Client: How does a binder grip a surface that mixes exposed hydrophobic strands with acidic residues? My target is an archaeal TRAM domain-containing protein.

Target: MWTEQHRDPEPEPPVTEGEHRTVDITDIGDQDDGIARVERGYVVIVSNTELNERVKIEIIDVTPTVVFGDVIEREECYQ

Starting minibinder: SPKAILARYAEMLVEDVEETAELMKDFLEGLSAGEAEEAGEEFAEALKENPEARELYMDLVVELMKKAKNENKKKVAKFADGVTEVLASS

The predicted pose of the binder on its target:
């Protein structure tokens, strides 16, 4: 939330494009996309993930509220 | 009117986030990206008048992203851009 007197310092997103992050998938969307949260409640959308999976992602696109990422490594054992 | 329906969505958000997200997903599907950003600006005005709804807004964003078709997720992001623009200027 932004409530300051002036606009010069904009909220900085907690990530930048190309950055790698490990996230936990807390929700699965109707299109089978994974949803996670990072600092300050930013929403992360990641395809090809499963509920409760821990994945390393590459940040692909950053907007003021939402971040899109691609899986580059899975930490949870699949078998 | 768009202003009236968005104010109603803010009221409904307090009662049921998931149901509100379903209705707003359908509402946004009929809009262009630019119209969605403008709707976000109007929704932010309603949130300023309804502190309880404002606290639930990020949960609404999650539910909207869960329900949106992949082709519409960028439009949901545009709606969120509109909300942020208004709230950041207040």
């Amino acid at each position: 939330m932004w409530t300051e007197q002036h606009r010069d310092p904009e909220p900085e997103p907690p990530v930048t494009e190309g950055e790698h992050r490990t996230v936990d998938i807390t929700d699965i969307g109707d299109q089978d996309d994974g949803i996670a949260r990072v600092e300050r409640g930013y929403v992360v959308i990641v395809s090809n993930t499963e509920l409760n999976e821990r994945v390393k992602i590459e940040i692909i696109d950053v907007t003021p509220t939402v971040v899109f990422g691609d899986v580059i490594e899975r930490e949870e054992c699949y078998q | 009117s768009p202003k009236a329906i968005l104010a109603r969505y803010a009221e409904m958000l307090v009662e049921d986030v998931e149901e509100t997200a379903e209705l707003m997903k359908d509402f946004l599907e009929g809009l262009s990206a630019g119209e969605a950003e403008e709707a976000g600006e109007e929704f932010a005005e309603a949130l300023k008048e309804n502190p309880e709804a404002r606290e639930l807004y990020m949960d609404l964003v999650v539910e909207l992203m869960k329900k949106a078709k992949n082709e519409n997720k960028k439009k949901v992001a545009k709606f969120a851009d509109g909300v942020t623009e208004v709230l950041a200027s207040s």

Consultant: It must cover the greasy side chains without stranding the charges around them. The starting design approaches with helices 4 and 5. Every structure and outcome here is computed, not measured.

Client: Does R54E/K67M/S90A strengthen, weaken or preserve binding? Binder Arg54 has no steady partner, while Lys67 and Ser90 graze target Asp30 and Trp2.

Consultant: Preserves it, by this estimate. Only Met67 still brushes the target, so little seems at stake. The start remains the incumbent.

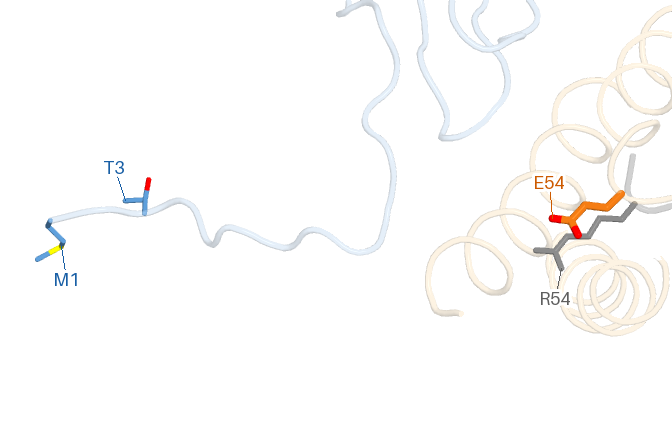
R54E near target Met1 and Thr3, with old side chains gray, new ones orange and target residues blue. Only one of the repeated predictions is pictured each time, with dashes for its possible hydrogen bonds; the discussion ignores those that don't recur across predictions.

Client: With G30E/M58R, would binding get stronger? Binder Gly30 is off the interface, and Met58 rests on target Thr65.

Consultant: No, it is predicted to weaken. Arg58 trades that packing for a hydrogen bond to target Arg40's backbone, and Glu30 finds no partner. Neither mutation can be blamed alone.

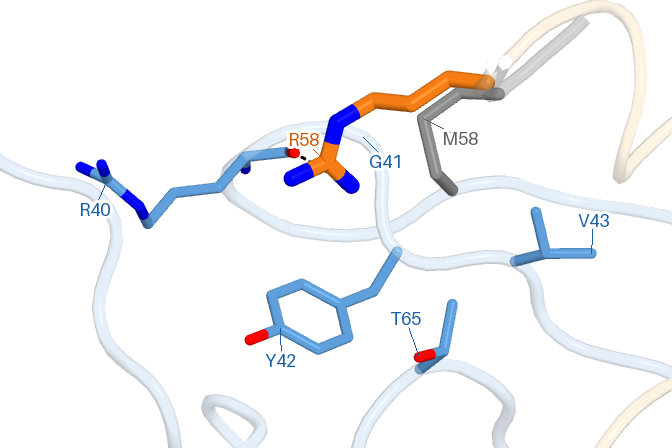
M58R with target Arg40, Val43 and Thr65.

Client: Would binding suffer from M65V/N70Q? Binder Met65 covers target Ile45 and Val66, and Asn70 meets Gln31.

Consultant: Yes, in the prediction. Val65 touches target Ile35 and Ile45, Gln70 only skims Gln31, and binder Asp59 loses its salt bridge to Arg37. Both replacements may fit less closely.

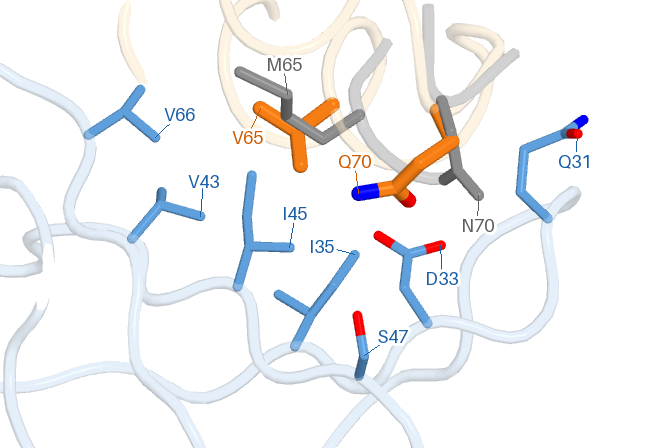
M65V/N70Q with target Gln31, Ile35, Ile45 and Val66.

Client: What is your estimate for A68R/D81N? Binder Ala68 grazes target Gln31, and Asp81 lies against Pro64.

Consultant: Much weaker predicted binding. No reliable pose emerges, so contacts cannot explain it.

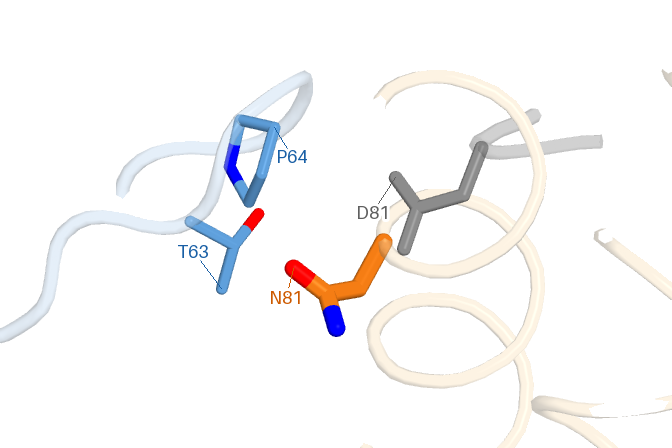
D81N with target Thr63 and Pro64.

Client: Would V61G/K74R strengthen binding? Binder Val61 brushes target Val43, Thr65 and Val66, while Lys74 pairs with Asp61 and leans on Phe68.

Consultant: No, predicted binding falls sharply, and the placement is uncertain. Glycine removes hydrophobic surface and can loosen a helix, though arginine's different shape could also matter.

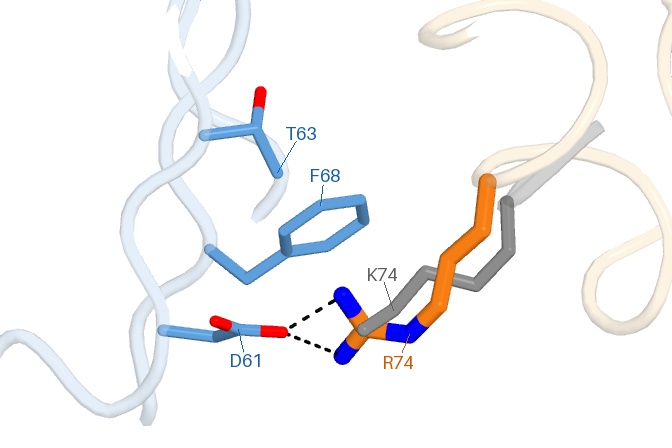
K74R with target Asp61, Thr63 and Phe68.

Client: Would E55S/Y57F/M58R hurt? Of these binder residues, only Met58 has a steady contact, target Thr65.

Consultant: No, predicted binding improves, making this the incumbent. Arg58 lies against target Gly41, Phe57 brushes Thr65, and binder residues 80 and 81 gain hydrogen bonds to Thr65 and Thr63. Ser55 has no partner. M58R also appeared in a losing candidate, so its companions seem to matter.

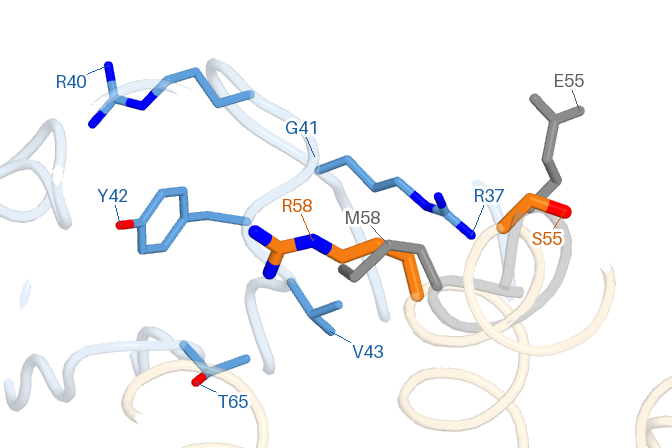
M58R and E55S with target Arg37, Arg40, Gly41 and Thr65.

Client: How do you rate V76F/A80L? Binder Val76 is off the interface, while Ala80 touches target Thr65 and forms a backbone hydrogen bond to it.

Consultant: Stronger, by this estimate, and both carry forward. Leu80 keeps those contacts, and binder Phe57 and Val61 now settle on Thr65 too. Phe76 has no target partner, so it may act through the binder's own packing.

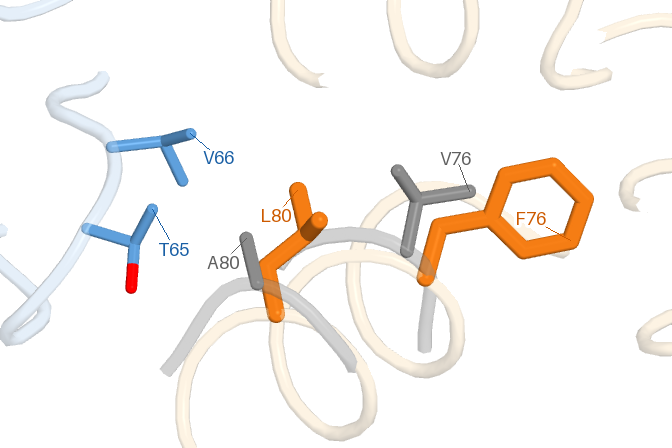
A80L/V76F with target Thr65 and Val66.

Client: Would V61L/V62F tighten binding? Binder Val61 sits on target Val43 and Thr65, and Val62 skims Arg37 and Val43.

Consultant: No, it is predicted to weaken greatly. Leu61 keeps its partners and Phe62 reaches target Asp27 and Arg37, but binder Phe57, Arg58 and Met65 lose their hold on Thr65, Tyr42 and Ile45. Extra bulk may displace helix 4.

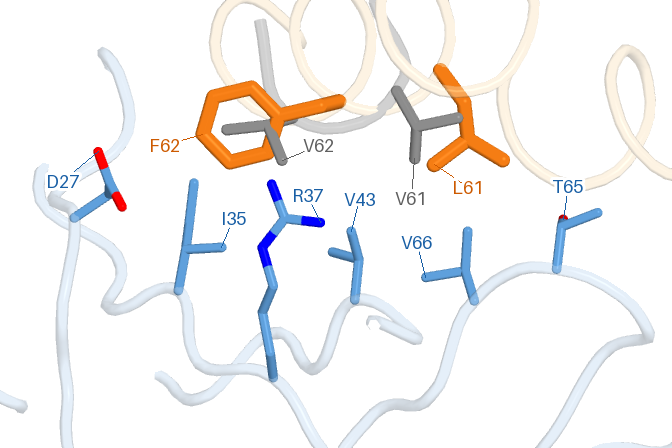
V62F/V61L with target Asp27, Arg37, Val43 and Thr65.

Client: Would binding suffer from G30E/A46F? Neither binder residue has a steady target contact.

Consultant: No, it is expected to hold steady, and the incumbent stays. Both replacements remain outside the interface, which probably explains it.

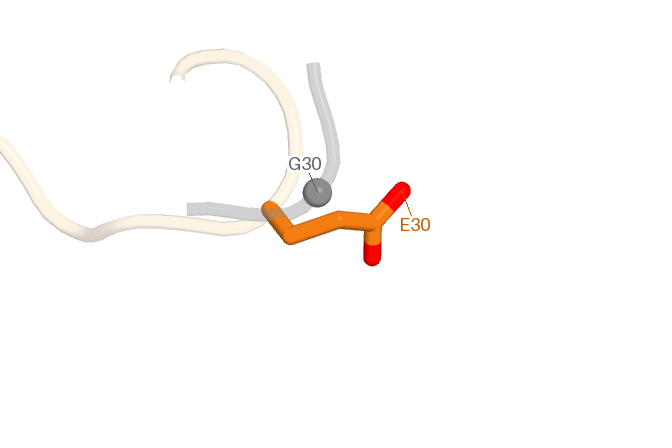
G30E, with no target residue close enough to draw.

Client: Which way does V61I/G82A move binding? Binder Val61 rests on target Val43 and Thr65, and Gly82 has no partner.

Consultant: It strengthens, by this estimate, and this becomes the incumbent. Ile61 keeps both partners, while binder Asp59 and Thr84 gain target Gln5 and Pro11. Isoleucine may fill the space better, and Ala82, still without a partner, may steady helix 5.

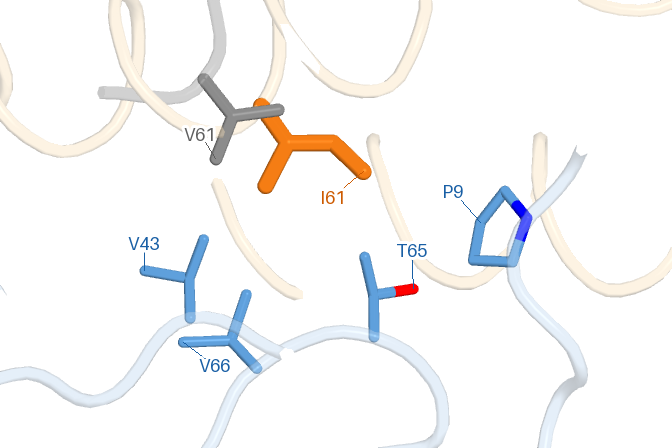
V61I with target Pro9, Val43, Thr65 and Val66.

Client: Would K73A/K74Q help? These binder lysines form salt bridges with target Asp33 and Asp61. Both lie on Phe68, and Lys73 also on Ile45.

Consultant: No, predicted binding is far weaker. Ala73 loses contact and Gln74 merely grazes its partners. Lysine probably suits this spot because its carbon chain covers hydrophobic residues while its tip reaches an acid.

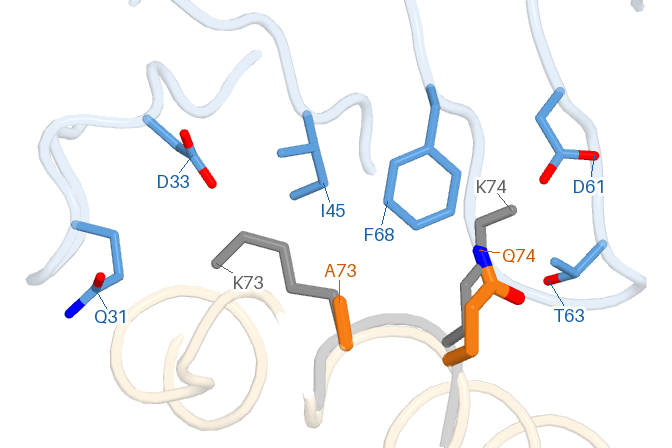
K73A/K74Q with target Asp33, Ile45, Asp61 and Phe68.

Client: Would K73H/D81Y do harm? Binder Lys73 pairs with target Asp33, and Asp81 hydrogen-bonds to Thr63 and Thr65.

Consultant: Yes, severely in the prediction, with no trustworthy pose. Histidine is shorter and mostly neutral, and tyrosine is bulky, so either could disrupt those polar contacts.

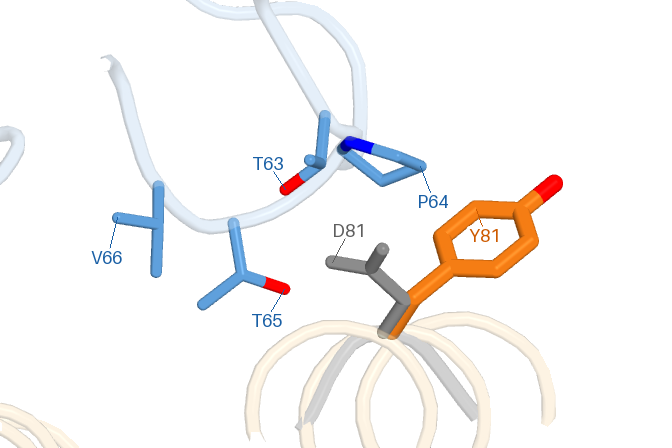
D81Y laid onto the incumbent's pose, with target Thr63, Pro64 and Thr65.

Client: Your estimate for R54H/N70Y? Binder Arg54 now has a salt bridge to target Asp8, and Asn70 packs against Gln31 with a backbone hydrogen bond.

Consultant: Weaker predicted binding. His54 loses the bridge, Tyr70 only brushes target Gln31 and Ser47, and binder Arg58 releases Gln5 and Arg7. Both ends of the interface seem to loosen.

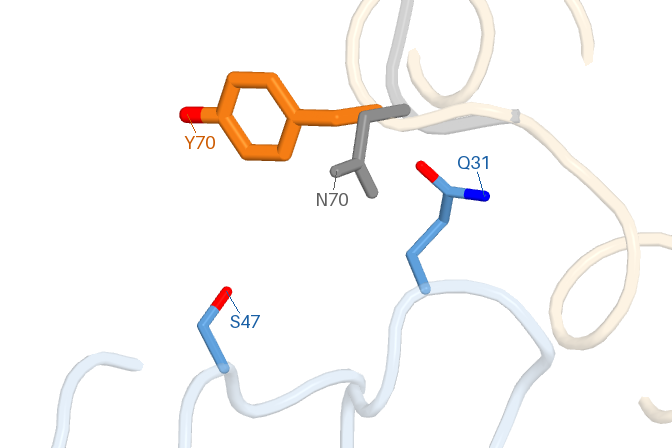
N70Y with target Gln31 and Ser47.

Client: Would R58E/A68L strengthen binding? Binder Arg58 touches target Gln5 and Pro9 and hydrogen-bonds to the backbones of Arg7 and Arg40. Ala68 grazes Gln31.

Consultant: No, expect a large drop. Leu68 still grazes Gln31, but Glu58 only skims target Arg37 and Arg40, and the bridge to Asp8 disappears. The likely cause is that glutamate cannot donate hydrogen bonds to backbone carbonyls.

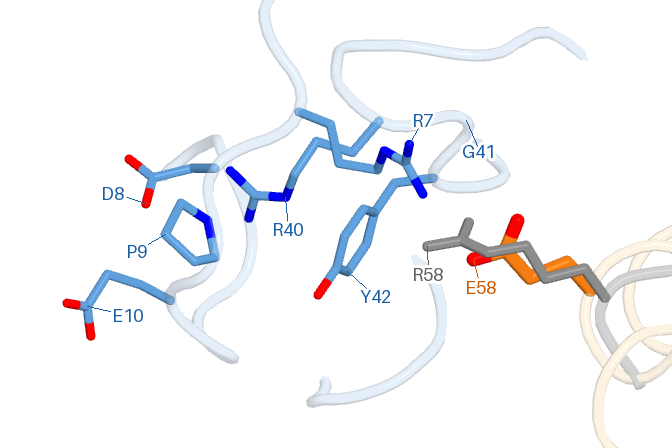
R58E with target Arg7, Asp8, Pro9 and Arg40.

Client: Would binding suffer from V62A/E85D? Binder Val62 skims target Arg37 and Val43, and Glu85 lies on Pro11 and Pro64.

Consultant: Yes, as modelled. Ala62 keeps its faint contacts, but Asp85 just brushes Pro64, and binder Lys66 leaves target Ile35. Aspartate may be too short to cover both prolines.

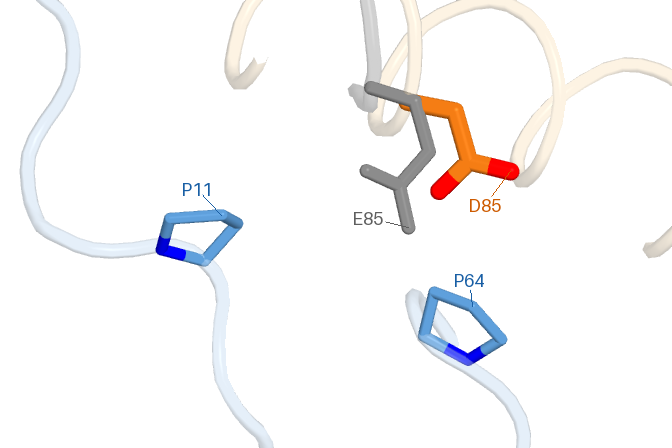
E85D with target Pro11 and Pro64.

Client: How about I61S/L80I/E85D? Binder Ile61 covers target Val43 and Thr65, Leu80 holds Thr65, and Glu85 covers the two prolines.

Consultant: Far weaker, by this estimate, and the pose shifts. Ser61 loses contact, Ile80 hardly reaches Thr65, and Asp85 nears the like charge of target Glu10. Lost hydrophobic packing and repulsion may both contribute.

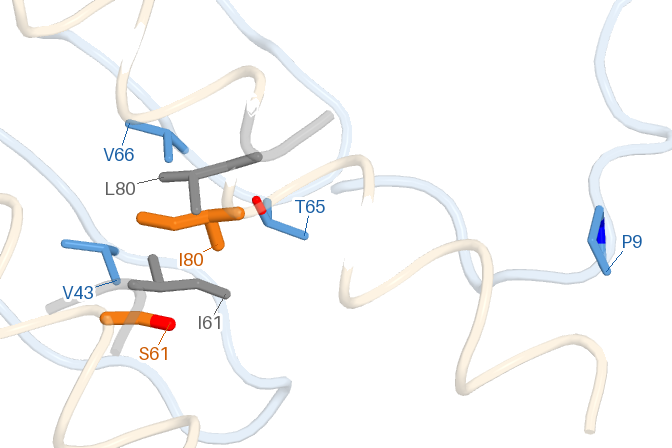
I61S/L80I with target Pro9, Val43, Thr65 and Val66.

Client: Would R58M/I61V strengthen binding? Binder Arg58 has its backbone partners, target Arg7 and Arg40, and Ile61 sits on Val43 and Thr65.

Consultant: No, it is predicted to weaken. Val61 keeps its partners, but Met58 retains only target Pro9. Losing arginine's hydrogen bonds is a plausible cause, though the smaller valine may contribute.

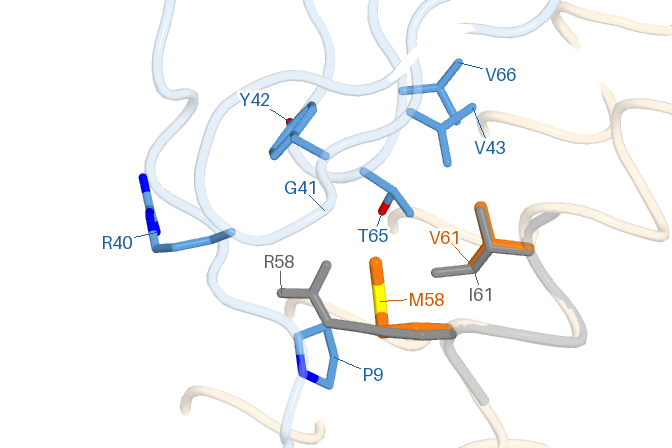
R58M/I61V with target Pro9, Arg40, Val43 and Thr65.

Client: Which design is best overall?

Consultant: The incumbent carrying E55S/Y57F/M58R/V61I/V76F/A80L/G82A. Its predicted binding is far better than the start's, and its interface is modelled with confidence.

Final design: SPKAILARYAEMLVEDVEETAELMKDFLEGLSAGEAEEAGEEFAEALKENPEARSLFRDLIVELMKKAKNENKKKFAKFLDAVTEVLASS

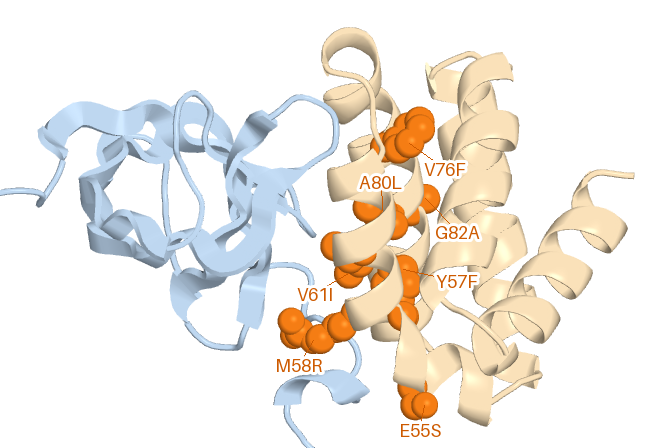
The final complex, target pale blue and binder pale orange, with side chains that differ from the start as orange spheres.

Client: So what does this target want?

Consultant: The predictions favor a hydrophobic center, with binder Ile61, Met65 and Leu80 over target Val43, Ile45 and Thr65. Around it they favor long, positive side chains: binder Lys66, Lys73, Lys74 and Arg54 pair with target Asp27, Asp33, Asp61 and Asp8, while Arg58 reaches the backbone of Arg7 and Arg40.

Compact polar residues complete the fit, with binder Asn70 at target Gln31 and Asp81 at Thr63 and Thr65. Binder Phe57, Thr84 and Glu85 cover target Pro9 and Pro11.

Since mutations came in groups, individual roles remain inferences. The predictions argue against removing the charges at binder 73 and 74, placing an acid at 58, shrinking 61 or 85, replacing Asn70 or Asp81, and crowding 61 and 62 together.